The target was S-adenosylmethionine decarboxylase proenzyme from Chlamydiota.

Target sequence: MEIENINKKNKEILSYDFFGKHLLANYIDCSFEALIDFKKLEEVIKKGCIAAKATVLDYKSQIFQPNNGFSMIVLLSESHASIHTYPEHKSCFIDFFTCGTTCQPQNFNDILQNFLKPKVIKQKIFLRENQIEEEHFQRK

Starting antibody Fv (heavy chain H: and light chain L:, each numbered sequentially): VH: QVQLQQSGPELVRPGVSVKISCKGSGYTFTNYFIHWVKQSHAESLEWIGVIYPGDGETNYNQKFKDKATMTVDISSSTAYLELARLTSEDSAIYYCAREDIYKDVMDYWGQGTLVTVSS VL: DIVMTQTPKFLLVSAGDKVTITCKASQSVYFEVTWYQQKPGQSPKLLIYYSFVQFAGVPDRFTGSGYGTDFTFTISTVQAEDLAVYFCQQSESSPYTFGGGTKVEIK

Predicted structure:
Amino acid sequence: MEIENINKKNKEILSYDFFGKHLLANYIDCSFEALIDFKKLEEVIKKGCIAAKATVLDYKSQIFQPNNGFSMIVLLSESHASIHTYPEHKSCFIDFFTCGTTCQPQNFNDILQNFLKPKVIKQKIFLRENQIEEEHFQRK
Amino acid sequence: QVQLQQSGPELVRPGVSVKISCKGSGYTFTNYFIHWVKQSHAESLEWIGVIYPGDGETNYNQKFKDKATMTVDISSSTAYLELARLTSEDSAIYYCAREDIYKDVMDYWGQGTLVTVSS
Amino acid sequence: DIVMTQTPKFLLVSAGDKVTITCKASQSVYFEVTWYQQKPGQSPKLLIYYSFVQFAGVPDRFTGSGYGTDFTFTISTVQAEDLAVYFCQQSESSPYTFGGGTKVEIK
Repeated sequence: MEIENINKKNKEILSYDFFGKHLLANYIDCSFEALIDFKKLEEVIKKGCIAAKATVLDYKSQIFQPNNGFSMIVLLSESHASIHTYPEHKSCFIDFFTCGTTCQPQNFNDILQNFLKPKVIKQKIFLRENQIEEEHFQRK
Repeated sequence: QVQLQQSGPELVRPGVSVKISCKGSGYTFTNYFIHWVKQSHAESLEWIGVIYPGDGETNYNQKFKDKATMTVDISSSTAYLELARLTSEDSAIYYCAREDIYKDVMDYWGQGTLVTVSS
Repeated sequence: DIVMTQTPKFLLVSAGDKVTITCKASQSVYFEVTWYQQKPGQSPKLLIYYSFVQFAGVPDRFTGSGYGTDFTFTISTVQAEDLAVYFCQQSESSPYTFGGGTKVEIK
């Protein structure tokens, strides 16, 4: 099954296992000043991805009125990262999903925590692999 | 393999100019900034500035603005540092180093170019 | 310009000892601190960036920590090949600035 392209080896099929780590986090009671420092926050998110050993390919961000919510999506070679902030609640939702085993999602989390300074973090890491368990949800 | 190969040592007289080269290989040259750093002695590193090969845009340490000129030649994957009106205070080892365009981190350095200014 | 005050300037240690080097920034640089190793006759080599992130291929004995103004670089069990000058550097604000270096010698 699986193979790594160490960039200098320039081979080989790489067949990655169908496997990923998905960090979902809610940051609660963050620094309001950090949440609205959009230029720095954008930089911190990109550097958080790099700290996690991910490769940034592109990104898009948007500020939403009237509450100055900030949304950002980062395309990674390894999948994606995203943030959605709610300054009026001093809170944000964070996704960090990477395929393979080389990325270090805790480093992403550590970089963002140092800047946003949440007092409460609610998070889980899900392993995504060949088996997918259905979650109960309500259709409308 | 990533490599930054710099031009050889320069022994020059005061008042002239020198131009140092830094050739990048083993990576896509336009995906990385090129930094220049001066080392006057073992414990003295000074950042000269950075150049983006894609458009030639530069950012200089103000200390070196009137001393140094950074340029690039994309076709040869080579960055240049020109030092003007040399004095003995310009005698140093000069390094180039690359930075990924998102990182703000100099990850690979050239071997250094010794410039000696003597009368 | 942000001043990076690096201490100590010199360490003489035995193999197996723990080495600790500190850098203090004159204003907050967040996590934007990089640590380099420069062995005799060589160019600087990147060890640690973003205060704590190890560069590829760097042995686990090299670690970093800190946020804001106070930063620490540690070699947990120093080895003979670790004889070098170590530098911190900030990249939060232009111009980038370096600490004054720490020479580590092994007796």

All structures and all gains or losses in binding were computed, and none was checked by experiment.

## Mutant 1: H:Glu99→Met

The substitution H:Glu99→Met in CDR-H3 left predicted binding essentially unchanged. Neither side chain made a persistent contact with the target, which may explain why removing the charge mattered little. The starting design remained the current lead.

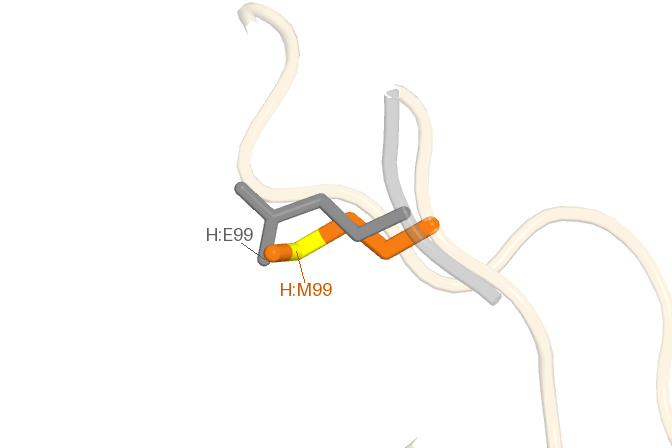
H:Glu99→Met is shown with the old side chain in gray and the new in orange; target residues, blue in other close-ups, are too distant to be drawn. In every panel, a dashed line is a polar contact in that particular model; the text goes by what most predictions agree on, which may be fewer bonds.

## Mutant 2: L:Tyr30→Met

With L:Tyr30→Met in CDR-L1, predicted binding was much weaker, and the substitution was discarded. The tyrosine had rested against target Lys40 and Phe115, whereas methionine found no lasting partner. Elsewhere, H:Tyr102 lost its packing with target Val56, and H:Asp104 its packing with target Lys47. The flat ring probably steadied the wider interface in a way that a flexible chain could not.

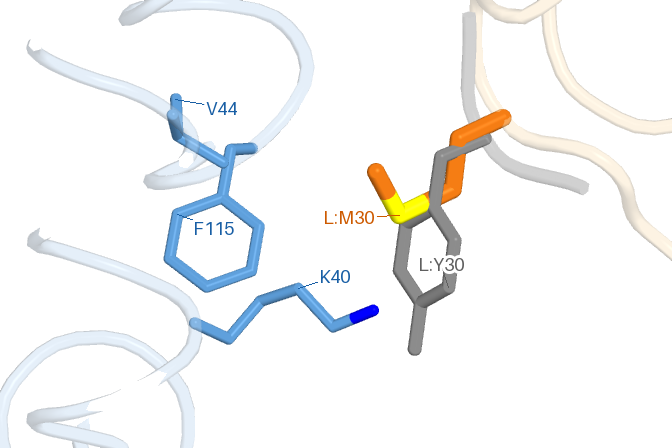
L:Tyr30→Met is shown with target Lys40, Val44 and Phe115.

## Mutant 3: L:Phe31→Met

At the next CDR-L1 position, L:Phe31→Met had no appreciable effect on predicted affinity. Methionine preserved the contacts with target Lys47 and Ile111 but not Val44, and H:Tyr102 again lost target Val56. A flexible hydrophobic side chain apparently filled enough of this site to stand in for the ring. The current lead was retained.

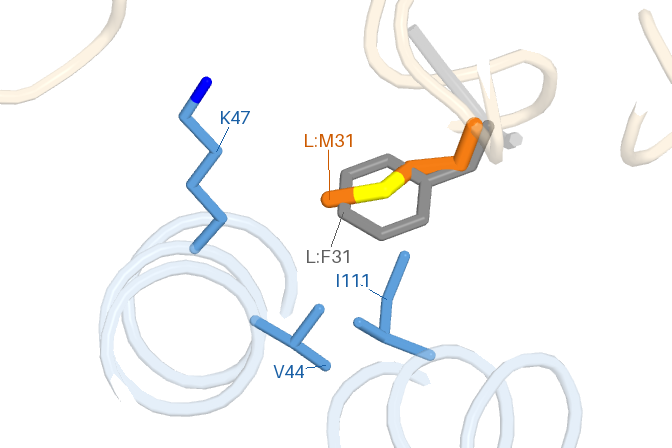
L:Phe31→Met is shown with target Val44, Lys47 and Ile111.

## Mutant 4: L:Tyr30→Phe and L:Phe31→Tyr

Together, L:Tyr30→Phe and L:Phe31→Tyr were predicted to destabilize the complex greatly and were not kept. The original rings had covered target Lys40, Val44, Lys47, Ile111 and Phe115, but the mutant could not be placed reliably on the target. Removing a hydroxyl from L:Tyr30 or introducing one into the largely nonpolar site of L:Phe31 might have been costly; neither substitution was tested alone.

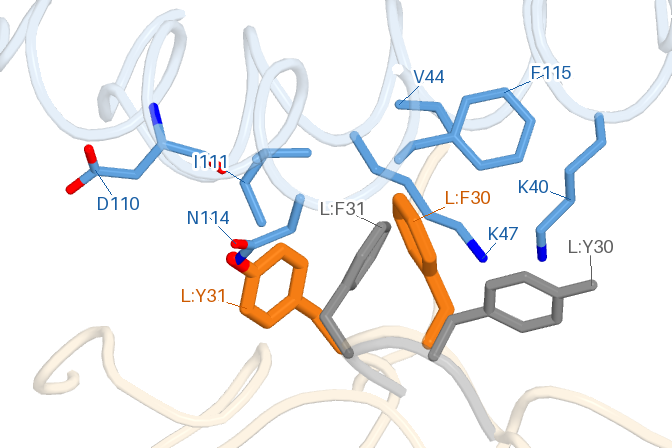
L:Tyr30→Phe and L:Phe31→Tyr are overlaid on the earlier pose, with target residues including Lys40, Val44, Lys47, Ile111 and Phe115.

## Mutant 5: L:Glu32→Asp and L:Ala56→Glu

Predicted binding stayed about the same when L:Glu32→Asp in CDR-L1 was combined with L:Ala56→Glu in CDR-L2. The shorter aspartate stopped packing against target Lys47 but kept the salt bridge to it, and still lay near the like charge of target Glu43. L:Glu56, like the alanine before it, only grazed target Lys53. The surviving salt bridge may account for the tolerance. Neither substitution was carried forward.

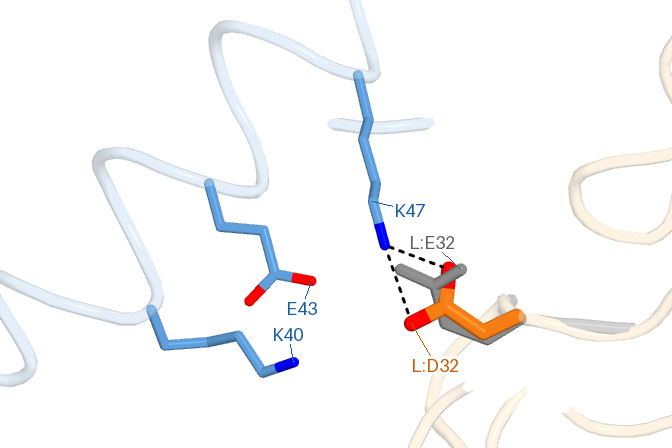
L:Glu32→Asp is shown with target Lys40, Glu43 and Lys47.

## Mutant 6: H:Tyr102→Ile and L:Phe31→Trp

Pairing H:Tyr102→Ile in CDR-H3 with L:Phe31→Trp gave far lower predicted affinity, so the current lead stood. H:Tyr102 had lain against target Lys46 and Val56, and L:Phe31 against target Val44, Lys47 and Ile111. No dependable model of the new complex emerged. Tryptophan may have been too bulky, or isoleucine may have lacked the reach of tyrosine, but the effects could not be separated.

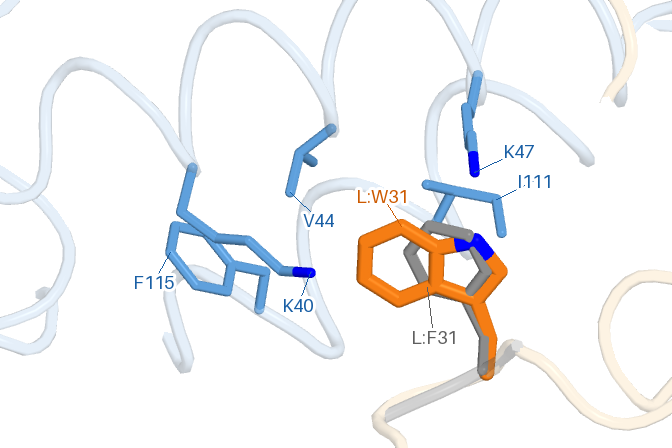
L:Phe31→Trp is shown with target Lys40, Val44, Lys47, Ile111 and Phe115.

## Mutant 7: H:Asn31→Lys and H:Phe33→Tyr

The CDR-H1 substitutions H:Asn31→Lys and H:Phe33→Tyr improved predicted binding. Neither position engaged the target consistently before or after, so the contacts did not explain the gain, and it could not be assigned to either substitution. This double mutant became the current lead.

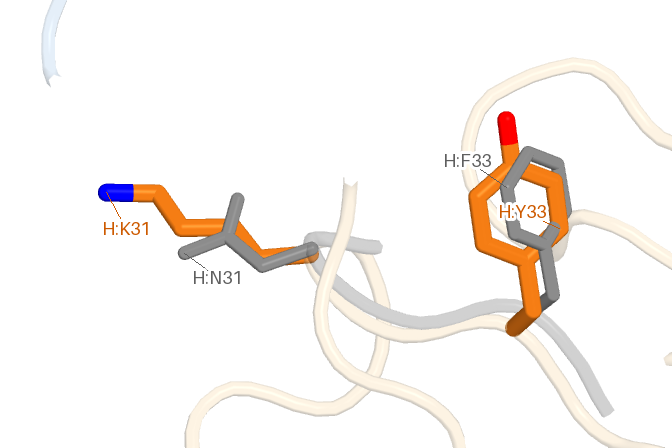
H:Asn31→Lys and H:Phe33→Tyr are shown, with no target residue near enough to be drawn.

## Mutant 8: L:Phe52→Thr

Predicted binding was reduced by L:Phe52→Thr in CDR-L2. Phenylalanine had spanned Asn107, Asp110 and Ile111 on a target helix, and threonine maintained none of these contacts. The small polar side chain was probably too short to cover that surface. Phenylalanine was retained.

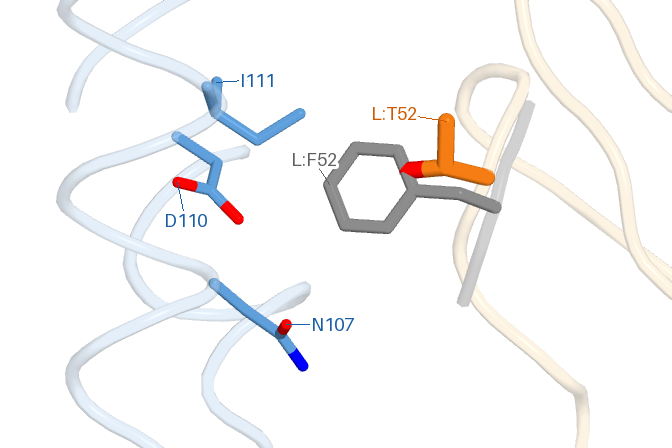
L:Phe52→Thr is shown with target Asn107, Asp110 and Ile111.

## Mutant 9: H:Asp100→Glu

The CDR-H3 mutant H:Asp100→Glu had higher predicted affinity than the current lead and replaced it. Aspartate had made no stable contact with the target, while glutamate, with the same charge and one more methylene, just reached target Thr55. The added length may have helped, although so marginal a contact explained the gain only weakly.

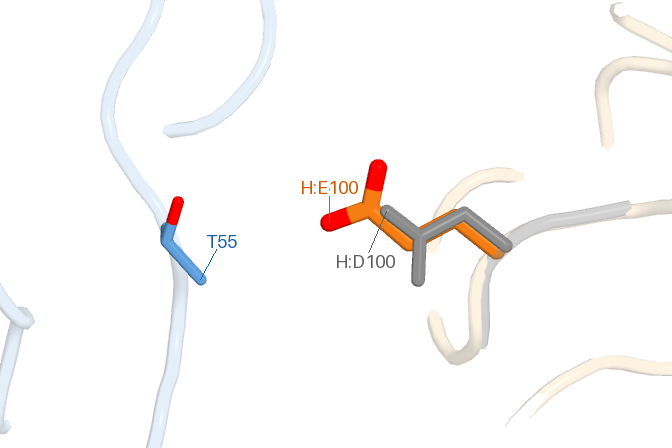
H:Asp100→Glu is shown with target Thr55.

## Mutant 10: H:Tyr102→Trp

H:Tyr102→Trp made little difference to predicted binding and was not adopted. In the current lead, the tyrosine contacted target Lys46, Val56 and Tyr59. Tryptophan held Val56 and Tyr59 but gave up Lys46, and L:Phe31 lost target Val44. The site seemed to accept a larger aromatic ring without benefiting from it.

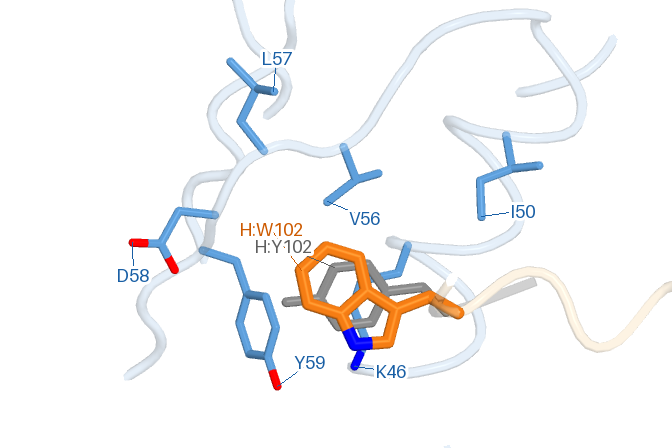
H:Tyr102→Trp is shown with target Lys46, Ile50, Val56, Leu57, Asp58 and Tyr59.

## Mutant 11: H:Tyr102→Asp and L:Tyr50→Ser

Combining H:Tyr102→Asp with the CDR-L2 substitution L:Tyr50→Ser sharply reduced predicted binding. H:Tyr102 had covered target Lys46, Val56 and Tyr59, and L:Tyr50 had covered target Lys47, Ile50, Ala51 and Ile111. The position of the mutant on the target was uncertain. Exchanging both rings for small polar groups presumably removed much nonpolar packing, though this mutant did not reveal the share of each. Both tyrosines were kept.

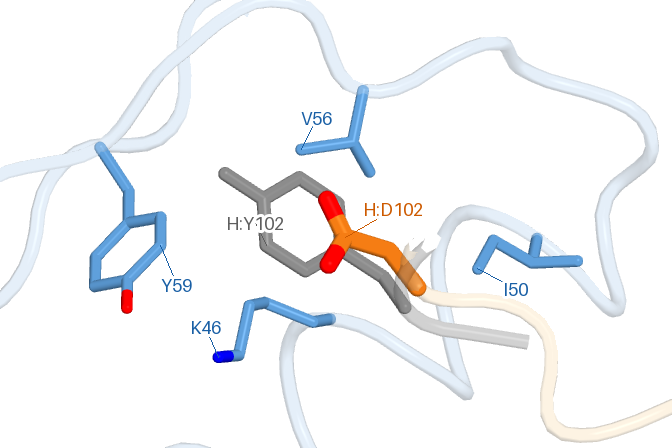
H:Tyr102→Asp is overlaid on the earlier pose, with target Lys46, Ile50, Val56 and Tyr59.

## Mutant 12: L:Tyr50→Glu

L:Tyr50→Glu was predicted to destabilize the complex severely and was dropped. The new contacts were unknown because no reliable binding arrangement was found. Although glutamate could in principle pair with target Lys47, the tyrosine's other partners, Ile50, Ala51 and Ile111, were hydrophobic. Loss of the ring over this patch was the likely cause, possibly compounded by the cost of burying a charge.

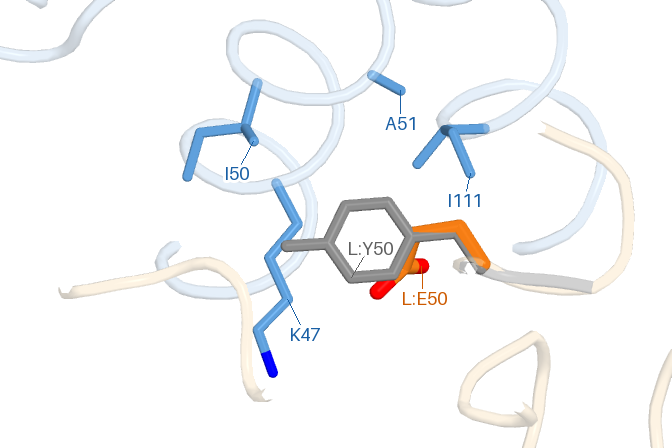
L:Tyr50→Glu is overlaid on the earlier pose, with target Lys47, Ile50, Ala51 and Ile111.

## Mutant 13: L:Gln54→Arg

After L:Gln54→Arg in CDR-L2, predicted affinity was comparable to that of the current lead, which was retained. Both residues formed a backbone hydrogen bond to target Lys53. Such a bond depends little on the side chain, which probably explains why the added charge was tolerated.

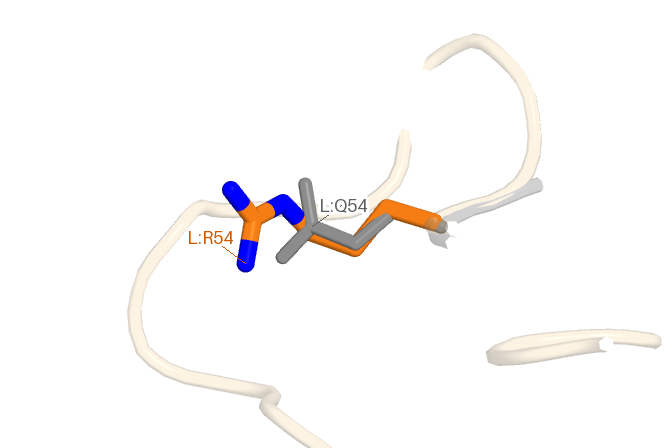
L:Gln54→Arg is shown, with no target residue close enough to appear.

## Mutant 14: H:Lys103→Trp

Far weaker predicted binding followed H:Lys103→Trp in CDR-H3, and the substitution was set aside. Lysine had leaned against target Ile50, but the tryptophan mutant could not be positioned with confidence. A broad, rigid indole may not have fitted beside Ile50, which L:Tyr50 also contacted.

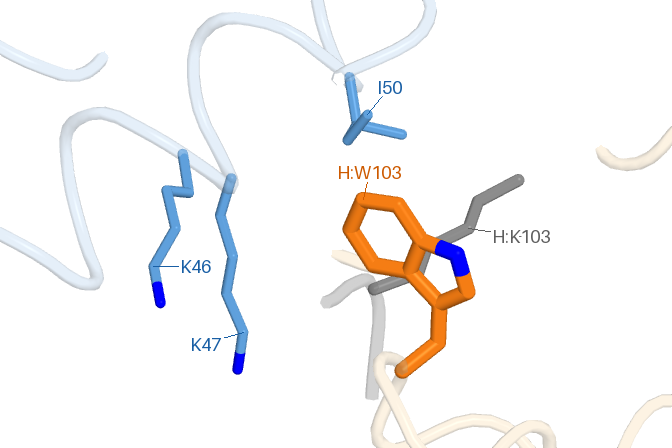
H:Lys103→Trp is shown with target Lys46, Lys47 and Ile50.

## Mutant 15: H:Lys103→Ser

At the same position, H:Lys103→Ser was predicted to stabilize the complex, and the mutant became the current lead. Serine kept the contact with target Ile50, so no new partner accounted for the gain. It may have eased crowding, consistent with the tryptophan result, or removed an unfavorable positive charge near target Lys46 and Lys47.

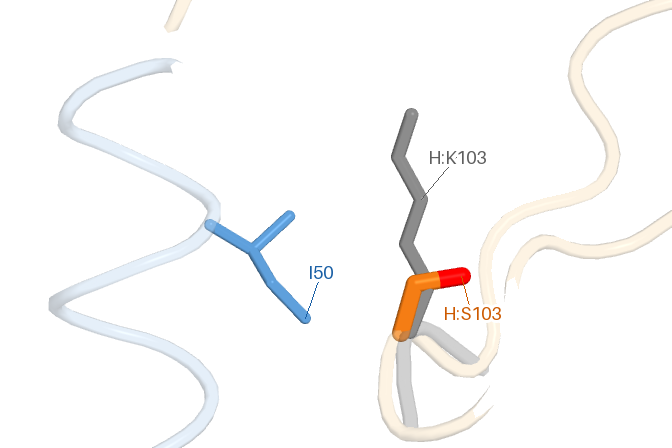
H:Lys103→Ser is shown with target Ile50.

## Mutant 16: L:Gln54→Leu

Predicted binding was effectively unchanged by L:Gln54→Leu, which was not carried forward. The backbone hydrogen bond to target Lys53 persisted. Polar, charged and hydrophobic residues had now behaved alike here, suggesting that the position contributed mainly through its main chain.

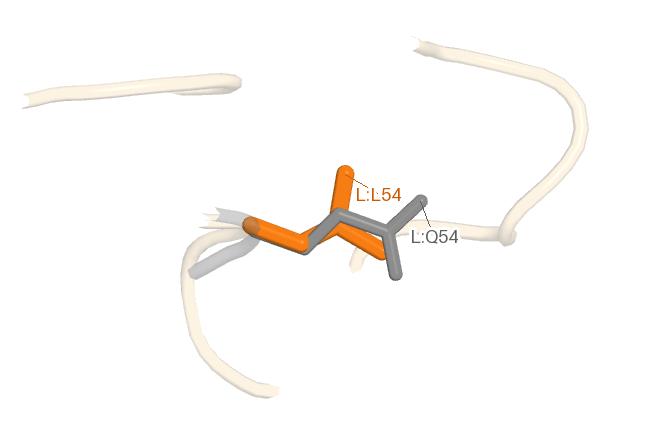
L:Gln54→Leu is shown, with no target residue within drawing range.

## Mutant 17: L:Tyr50→Ser

On its own, L:Tyr50→Ser gave much lower predicted affinity and was rejected. Where tyrosine had packed against target Lys47, Ile50, Ala51 and Ile111, serine merely brushed Ala51. L:Tyr49 also lost its hydrogen bond to target Lys53, and L:Phe52 its contact with target Asp110. The ring therefore appeared both to cover the hydrophobic patch and to support neighboring contacts. Its loss could have been enough to explain mutant 11, leaving the effect of H:Tyr102→Asp unresolved.

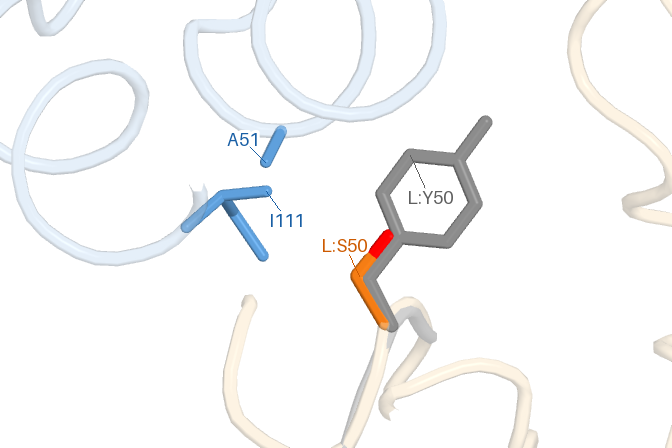
L:Tyr50→Ser is shown with target Ala51 and Ile111, with the earlier binder overlaid on the new pose.

## Final design and target preferences

The best design overall was mutant 15, which carried H:Asn31→Lys, H:Phe33→Tyr, H:Asp100→Glu and H:Lys103→Ser. Its predicted binding was much stronger than that of the starting Fv, and its interface was modelled with confidence.

Final sequence: VH: QVQLQQSGPELVRPGVSVKISCKGSGYTFTKYYIHWVKQSHAESLEWIGVIYPGDGETNYNQKFKDKATMTVDISSSTAYLELARLTSEDSAIYYCAREEIYSDVMDYWGQGTLVTVSS VL: DIVMTQTPKFLLVSAGDKVTITCKASQSVYFEVTWYQQKPGQSPKLLIYYSFVQFAGVPDRFTGSGYGTDFTFTISTVQAEDLAVYFCQQSESSPYTFGGGTKVEIK

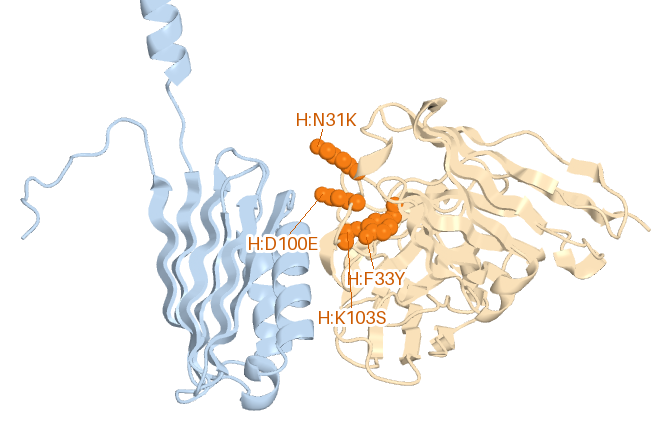
The final complex is shown with the target in pale blue, the binder in pale orange and the side chains that differ from the start as orange spheres.

The predictions favored aromatic light-chain residues over the target's helical surface: L:Tyr50 on Lys47, Ile50, Ala51 and Ile111, L:Tyr30 on Lys40 and Phe115, and L:Phe52 on Asp110 and Ile111. L:Phe31, on target Val44, Lys47 and Ile111, tolerated hydrophobic methionine, and H:Tyr102, on target Lys46, Val56 and Tyr59, tolerated aromatic tryptophan.

Around this packing, acidic side chains met the target's lysines, with H:Asp104 and L:Glu32 bridging to Lys47 and L:Glu92 to Lys40, although removal of these charges was never tested. The framework residues L:Tyr49 and L:Tyr67 formed hydrogen bonds to target Lys53 and the backbone of target Asn114, respectively. L:Gln54 bonded through the backbone and accepted both replacements tried.

The predicted gains all came from the heavy chain: a small serine beside target Ile50, a longer acid near target Thr55, and a CDR-H1 pair whose benefit was unexplained. The predictions disfavored non-aromatic replacements for L:Tyr30, L:Tyr50 and L:Phe52, a bulky ring in place of H:Lys103, and both double mutants that enlarged L:Phe31.